Student: How does a binder grip a site where exposed hydrophobic side chains lie among acids and bases? It has to cover the greasy surface without stranding charges away from water. The target here is a DUF6036 domain-containing protein from Aquificaceae.

Target sequence: MRHIYEELAKSLAERNLRARIIAVGRSALELYGIEAQYTQDIDFELIADEEVWNEIGRLIEGLGVRADYGEDFDRWSVVPMPKGYRERVECVIKFGDVEICVLDPVDYVIAKLRRGTAEDEMDAQAVMRKFNLSREDIEERLKLVKPVKDVEFFLFKKRMESFLSGAS

Starting minibinder: QKKLSKSQKKMLKYVRKQMDKIFIQLSKIEKAKYIASKSKDKKGGKKLIRILKKEEKRLKAKAKRLLEMEDKIEN

Predicted starting complex, target first:
Amino acid sequence: MRHIYEELAKSLAERNLRARIIAVGRSALELYGIEAQYTQDIDFELIADEEVWNEIGRLIEGLGVRADYGEDFDRWSVVPMPKGYRERVECVIKFGDVEICVLDPVDYVIAKLRRGTAEDEMDAQAVMRKFNLSREDIEERLKLVKPVKDVEFFLFKKRMESFLSGAS
Amino acid sequence: QKKLSKSQKKMLKYVRKQMDKIFIQLSKIEKAKYIASKSKDKKGGKKLIRILKKEEKRLKAKAKRLLEMEDKIEN
């Protein structure tokens, strides 16, 4: 999947477009240097002007992958991302004014547990191991997640507690 | 946090215990959905996932009602 992100960034840059793509989901694992099973899906936050929004769908279709993307991570969960996550991203691919970035590893783990399927937990565990993240690293970042009165936030907290107890 | 009566404290304990039980049930459903998604019987696996999603929705609705009860007791 790294090559898909590279081709997307190159195509946008060739058109003199400016964009930041924050890759998420399973497809982002290769950008962290983690071997992952093949997927035909890319998921990302797109920070760009309308011109990019008008073009990017056609470019993605030309790459033969499915994509789910939007303006921010709140489109995928009522559980907020940790405050300041955009400022902690690491840009790993750059062509001209186009950057492909990944979440800080701690923010990635939290993002995966917002949905918390079995596969999400496996992906989060892989990142925990790759970057030697501790329970304390996650707990400190969780202070930046704004509480919400919603069943999904209750389940997120329970899921996170269970994950950290098993992942240590 | 307002002071709670003995009766309110007992009800709150019950509500929280029920929410913990629902979380355990939902965790089992996630594991079952994963196993079903890897089934060589693709039609049977998809049918099971559909059934599990319906039960998941029912349990989340129950958890939502319990969360509302907890809020009323504390506020």
């Amino acid at each position: 999947m790294r090559h898909i992100y590279e081709e997307l960034a190159k195509s946008l840059a060739e058109r003199n477009l400016r964009a930041r793509i924050i890759a998420v989901g399973r497809s982002a694992l290769e950008l962290y240097g983690i071997e992952a099973q093949y997927t035909q899906d890319i998921d990302f936050e797109l920070i760009a002007d309308e011109e990019v929004w008008n073009e990017i769908g056609r470019l993605i279709e030309g790459l033969g992958v499915r994509a789910d993307y939007g303006e921010d991570f709140d489109r995928w969960s009522v559980v907020p991302m940790p405050k300041g996550y955009r400022e902690r991203v690491e840009c790993v691919i750059k062509f001209g004014d186009v950057e492909i970035c990944v979440l800080d590893p701690v923010d990635y783990v939290i993002a995966k547990l917002r949905r918390g399927t079995a596969e999400d937990e496996m992906d989060a565990q892989a990142v925990m191991r790759k970057f030697n993240l501790s329970r304390e690293d996650i707990e400190e970042r969780l202070k930046l997640v704004k509480p919400v009165k919603d069943v999904e936030f209750f389940l997120f907290k329970k899921r996170m507690e269970s994950f950290l107890s098993g992942a240590s | 946090q307002k002071k709670l009566s003995k009766s309110q404290k007992k009800m709150l304990k019950y509500v929280r215990k029920q929410m913990d039980k629902i979380f355990i049930q939902l965790s089992k459903i996630e594991k079952a959905k994963y196993i079903a998604s890897k089934s060589k019987d693709k039609k049977g696996g998809k049918k099971l996932i559909r059934i599990l999603k319906k039960e998941e929705k029912r349990l989340k609705a129950k958890a939502k009602r319990l969360l509302e009860m907890e809020d009323k007791i504390e506020n």

Tutor: Every structure and binding effect we discuss is computed, not measured. The binder has 75 residues, so any higher number belongs to the target. Its first helix reaches both the stretch from Thr117 to Met122 and the patch around Phe154, Leu155 and Lys158. Its second lies against Lys149, Asp150, Glu152 and Leu155. Each trial is built on and compared with the best design so far, the reference.

Student: What comes of phenylalanine 23 to tyrosine with leucine 26 to valine, in the first helix?

Tutor: The pair is expected to enhance affinity and becomes the reference. Tyr23 keeps Lys158 and Arg159 and trades Ser162 for Leu155, which the shorter Val26 only grazes. Lys60 and Ala63 also gain contact with Val151. The helices may settle more snugly, though neither mutation can be credited alone.

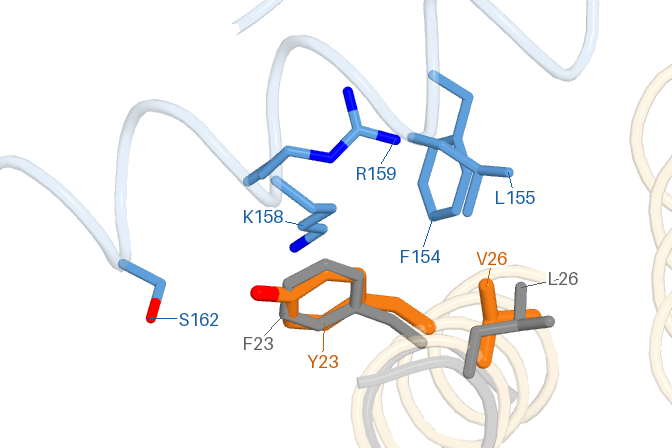
Phenylalanine 23 to tyrosine and leucine 26 to valine, old side chains gray and new ones orange, with target Leu155, Lys158 and Arg159 in blue. These views use one predicted model apiece and draw its polar contacts as dashes; some don't hold up in repeat predictions, and the text doesn't count them.

Student: And lysine 60 to histidine with aspartate 71 to glutamate, in the second helix?

Tutor: Expect sharply reduced affinity. His60 still rests on Val151 and Leu155, but the salt bridge to Glu152 becomes a hydrogen bond. Glu71 loses the bridge to Lys149. Giving up both charge pairs probably explains the drop.

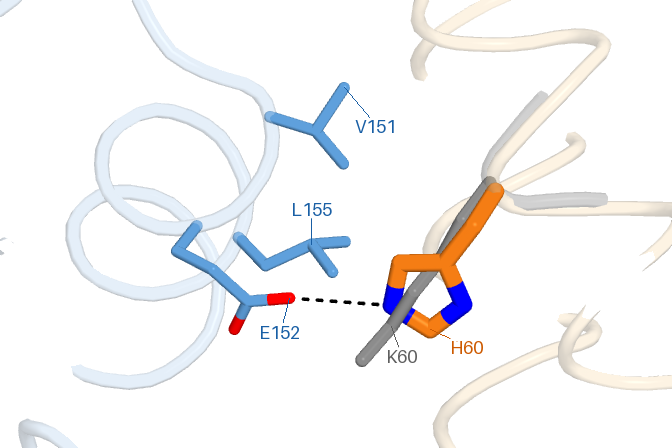
Lysine 60 to histidine, beside target Val151, Glu152 and Leu155.

Student: What about lysine 38 to serine with alanine 63 to valine?

Tutor: Predicted affinity hardly moves. Val63 adds Phe154 to its Val151 contact, while Ser38 gives up the Glu119 salt bridge and Tyr23 leaves Leu155. Gains and losses may cancel, and the reference stays.

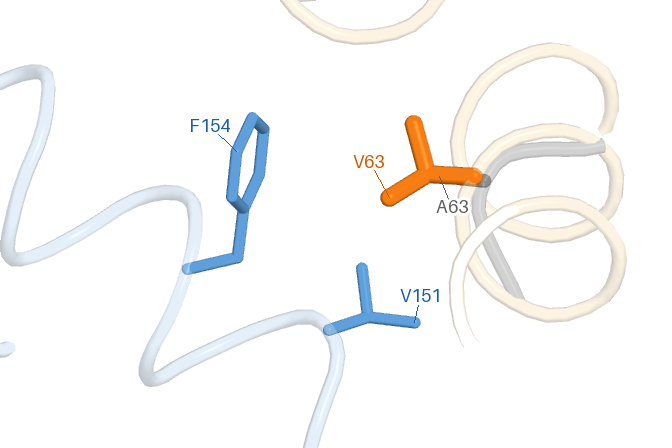
Alanine 63 to valine, with target Val151 and Phe154.

Student: Glutamate 30 to phenylalanine with tyrosine 34 to leucine?

Tutor: These first-helix mutations are expected to reduce affinity greatly. Phe30 leans on Thr117, which glutamate only brushed. However, Tyr34 covered Ala118, Glu119 and Met122, and leucine merely skims the first two. Losing that broad ring is a likely cause.

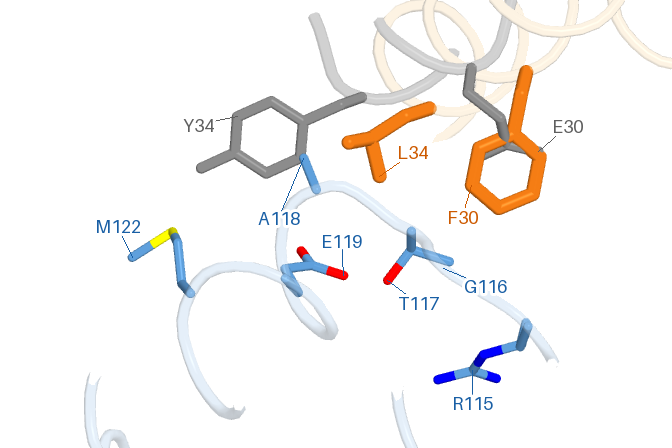
Glutamate 30 to phenylalanine and tyrosine 34 to leucine, near target Thr117, Ala118, Glu119 and Met122.

Student: How do tyrosine 14 to tryptophan and alanine 63 to leucine fare?

Tutor: They are expected to enhance affinity, and both enter the reference. Where alanine met only Val151, Leu63 spans Val151, Phe154 and Leu155, and Leu67 now reaches Phe154 too. Position 14 makes no lasting contact either way, so fuller hydrophobic coverage is the plausible reason, although the trial does not separate the mutations.

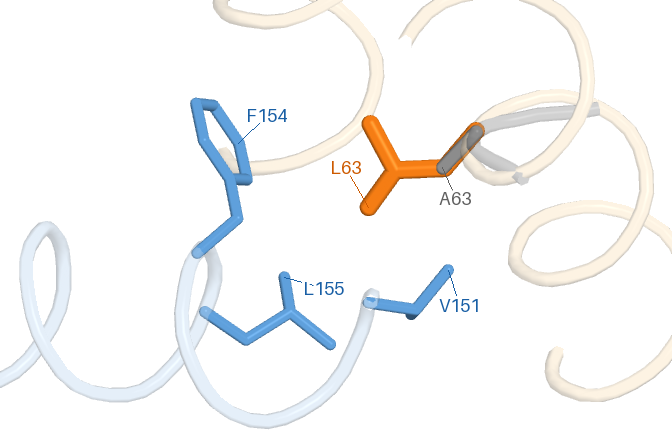
Alanine 63 to leucine, with target Val151, Phe154 and Leu155.

Student: What of tyrosine 23 to histidine with lysine 40 to glycine?

Tutor: A large reduction in affinity is expected. His23 keeps Lys158 but loses Leu155 and Arg159, and Glu30 slips off Thr117. The smaller, more polar ring seems unable to span this surface. Position 40, in a loop, has no stable target contact, though glycine could loosen the binder itself.

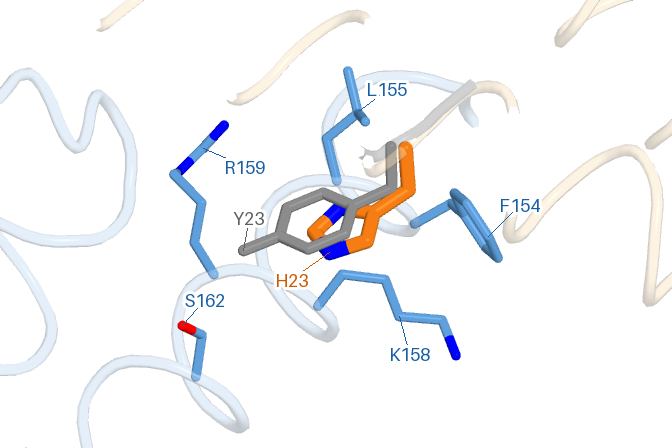
Tyrosine 23 to histidine, near target Leu155, Lys158 and Arg159.

Student: Lysine 6 to glycine with lysine 10 to arginine?

Tutor: Affinity is expected to stay about level. Both sit early in the first helix and engage the target neither before nor after.

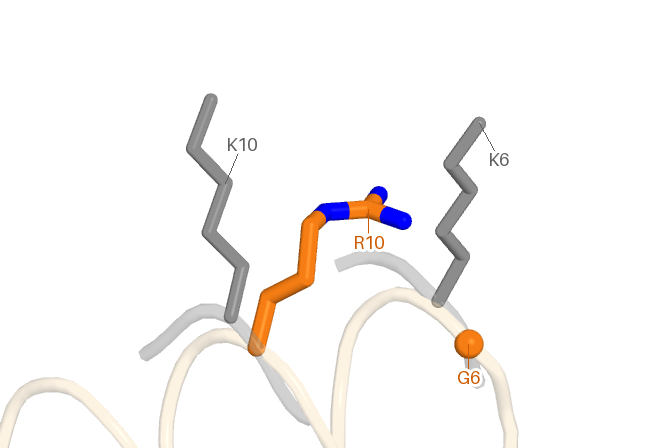
Lysine 6 to glycine and lysine 10 to arginine, with no target residue close enough to draw.

Student: Isoleucine 24 to valine with isoleucine 51 to alanine?

Tutor: No real change in affinity is predicted. Each helix loses some hydrophobic bulk, but at positions with no settled target contact.

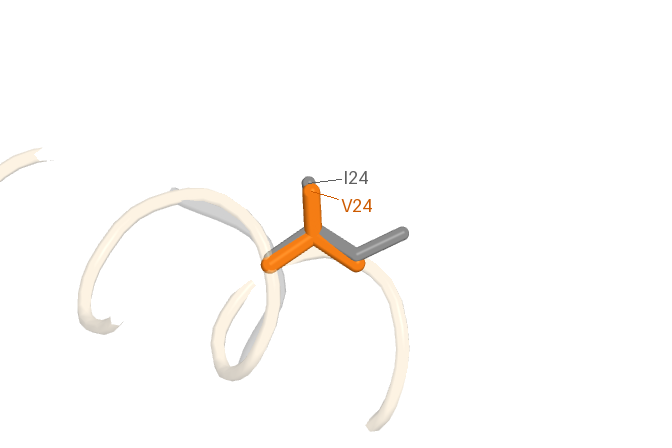
Isoleucine 24 to valine, with no target residue nearby.

Student: How about lysine 3 to valine with lysine 54 to arginine?

Tutor: Expected affinity is much the same. Position 3, in the opening loop, loses its charge, while 54, in the second helix, stays positive. Neither holds the target in either form.

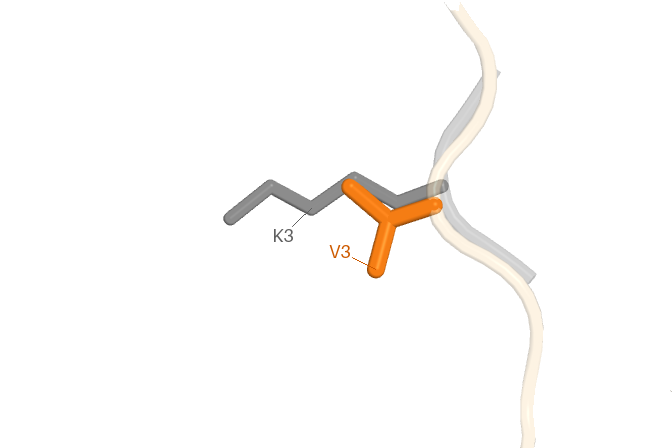
Lysine 3 to valine, with no target residue in range.

Student: Suppose lysine 3 to valine comes with glutamate 55 to arginine instead?

Tutor: That also leaves predicted affinity steady. Position 55 stays outside the interface, presumably why even a charge reversal is tolerated.

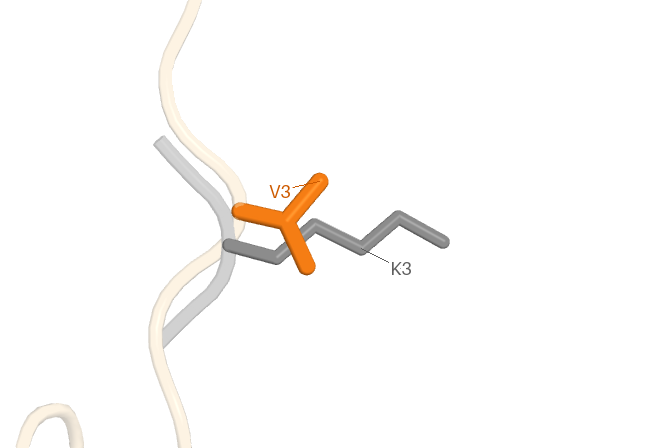
Lysine 3 to valine, again without target neighbors.

Student: And lysine 13 to alanine with glutamate 68 to glutamine?

Tutor: Little effect on affinity is expected. Neither helical position contacts the target consistently, though Asp71 loses its close packing against Lys149. None of these neutral mutations is kept.

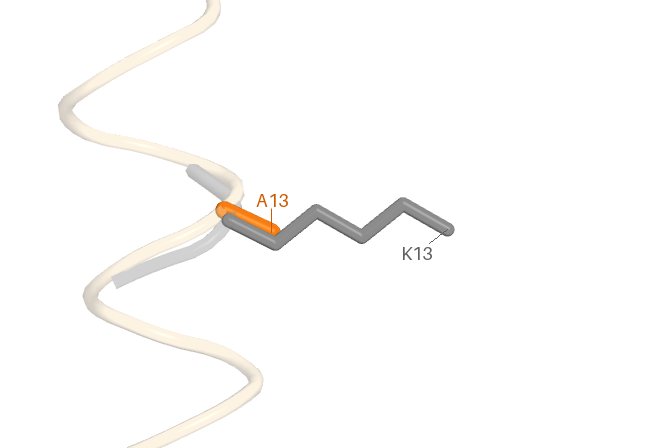
Lysine 13 to alanine, with the target too distant to show.

Student: What happens with lysine 60 to arginine and leucine 63 to glutamine?

Tutor: They are expected to reduce affinity severely. Lys60 paired with Glu152, and Leu63 covered the hydrophobic patch. The variant cannot be placed reliably, so its contacts are unknown. A polar amide may suit that patch poorly, but this is conjecture.

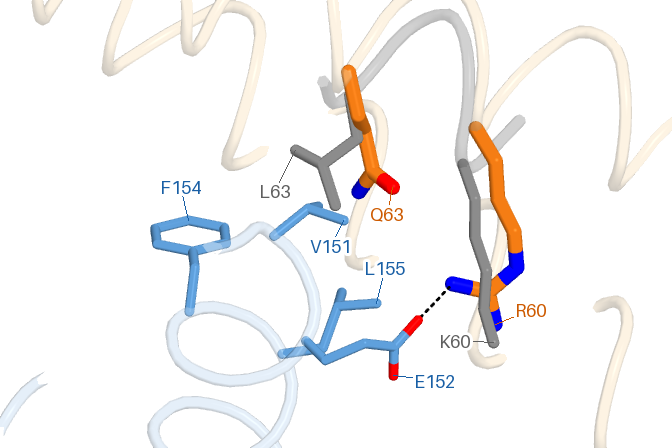
Lysine 60 to arginine and leucine 63 to glutamine, with target Val151, Glu152, Phe154 and Leu155.

Student: Aspartate 20 to glutamate with leucine 63 to tyrosine?

Tutor: Predicted affinity falls steeply, and the binding arrangement is again too uncertain to explain why. Tyrosine might crowd leucine's space, or the longer acid might disturb the salt bridge Asp20 made with Lys158.

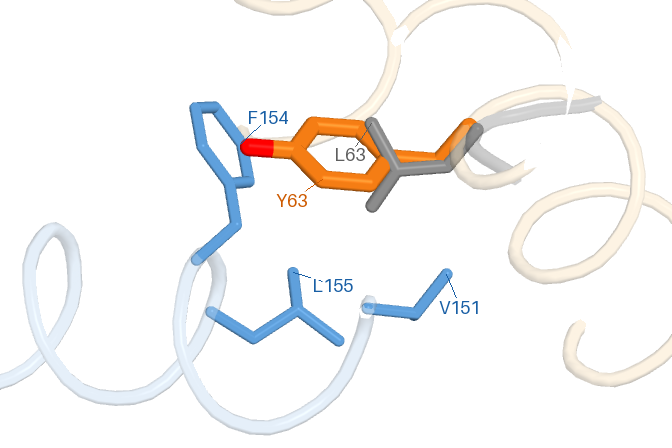
Leucine 63 to tyrosine, overlaid on the earlier design's pose, with target Val151, Phe154 and Leu155.

Student: What about glutamate 30 to proline with lysine 38 to asparagine?

Tutor: Affinity is expected to hold roughly steady, so the reference stands. Pro30 keeps Thr117 but loses glutamate's hydrogen bond to the Ala118 backbone. The Glu119 salt bridge goes, and Tyr23 leaves Leu155. The contacts do not explain this tolerance, especially as proline usually strains a helix.

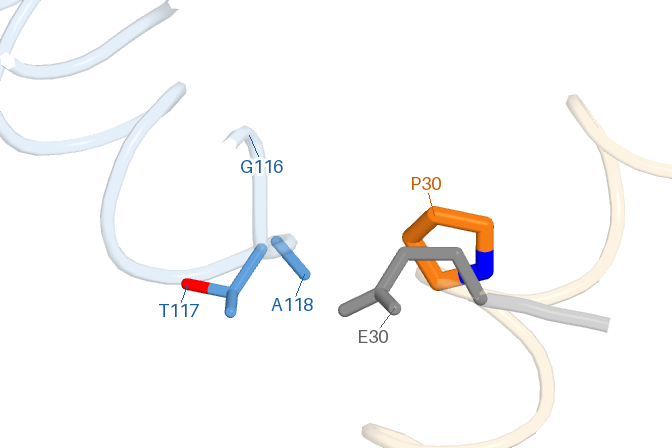
Glutamate 30 to proline, beside target Gly116, Thr117 and Ala118.

Student: And glutamate 30 to leucine with leucine 63 to threonine?

Tutor: Together they are expected to reduce affinity by a wide margin. Leu30 abandons Thr117 and Ala118 and just brushes Gly116. Thr63 retains Val151 and Phe154, but both it and Tyr23 lose Leu155, and Asp71 fits less closely against Lys149. Thinner packing in both parts of the site may be responsible.

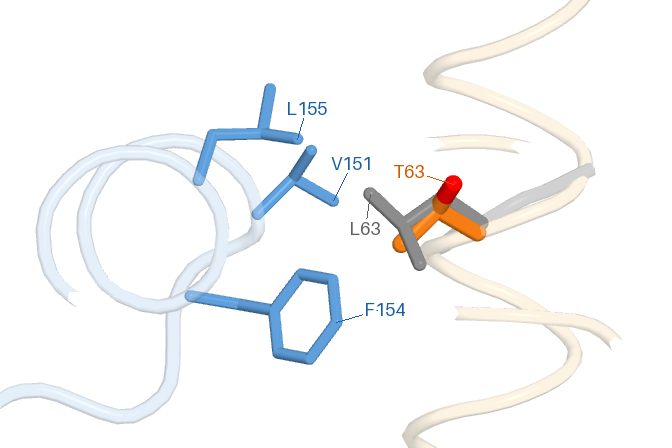
Leucine 63 to threonine, with target Val151, Phe154 and Leu155.

Student: Aspartate 20 to tryptophan with lysine 60 to tyrosine?

Tutor: Greatly reduced affinity is the prediction. Trp20 lies against Lys158, and Tyr60 against Val151 and Leu155, but the salt bridges to Lys158 and Glu152 vanish. Tyr23 gains a hydrogen bond to the Lys158 backbone while losing Leu155, and Glu30 leaves Thr117. Aromatic bulk apparently cannot replace these charge pairs.

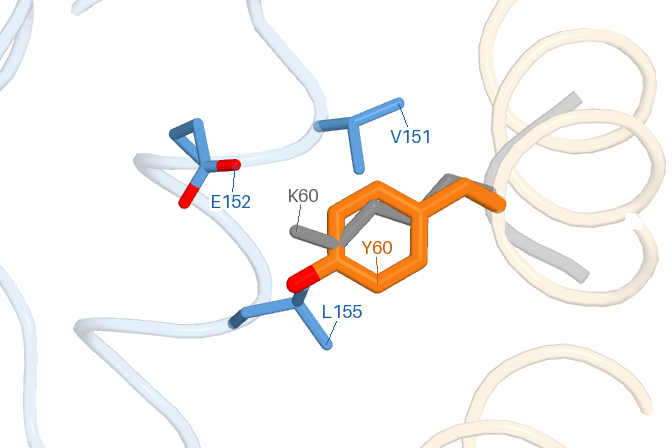
Lysine 60 to tyrosine, beside target Val151, Glu152 and Leu155.

Student: How do methionine 19 to arginine and glutamate 30 to aspartate turn out?

Tutor: The pair is expected to reduce affinity markedly. Arg19 still meets Phe154, but brings charge to a hydrophobic contact. Asp30, perhaps too short, loses Thr117 and Ala118, and Asp71 loses packing against Lys149. Since proline at 30 is tolerated without the hydrogen bond, the lost Thr117 contact or the new charge is the likelier cause.

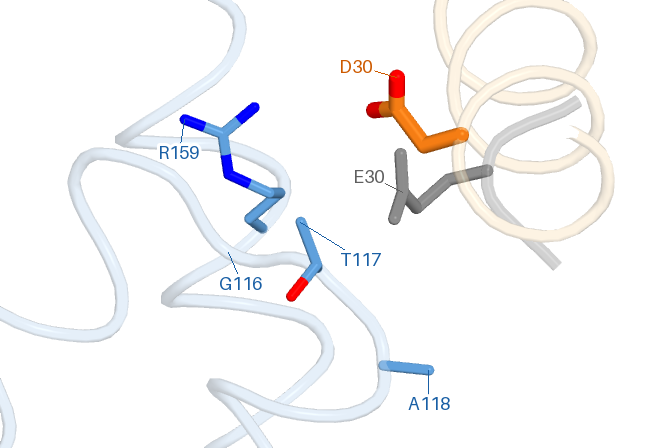
Glutamate 30 to aspartate, near target Thr117, Ala118 and Arg159.

Student: Which design comes out best overall?

Tutor: The one carrying tyrosine 14 to tryptophan, phenylalanine 23 to tyrosine, leucine 26 to valine and alanine 63 to leucine. Together these are expected to enhance affinity over the start, and the interface is modelled with confidence.

Final sequence: QKKLSKSQKKMLKWVRKQMDKIYIQVSKIEKAKYIASKSKDKKGGKKLIRILKKEEKRLKAKLKRLLEMEDKIEN

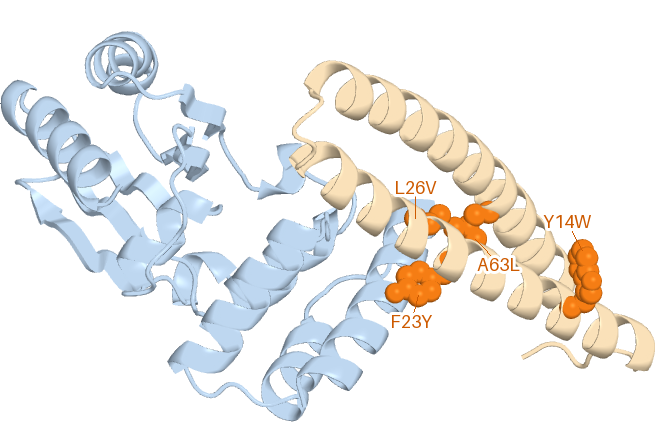
The whole final complex, target pale blue and binder pale orange, with side chains that differ from the start as orange spheres.

Student: So what does this target want from a binder?

Tutor: The predictions favor hydrophobic cover for Val151, Phe154 and Leu155, supplied by the binder's Leu63 with Met19, Val26 and Leu67. They favor broad rings too: Tyr23 across Leu155, Lys158 and Arg159, and Tyr34 over Ala118, Glu119 and Met122. Around these, Asp20, Lys60 and Asp71 pair with Lys158, Glu152 and Lys149 respectively, while glutamate or proline at 30 rests on Thr117. The Lys38 salt bridge appears dispensable.

Because the mutations come in pairs, individual blame is tentative. Still, the predictions argue against polar or oversized residues at 63, smaller side chains at 23 and 34, charge at 19, losing the Thr117 contact at 30, and disturbing the charge pairs at 20, 60 and 71.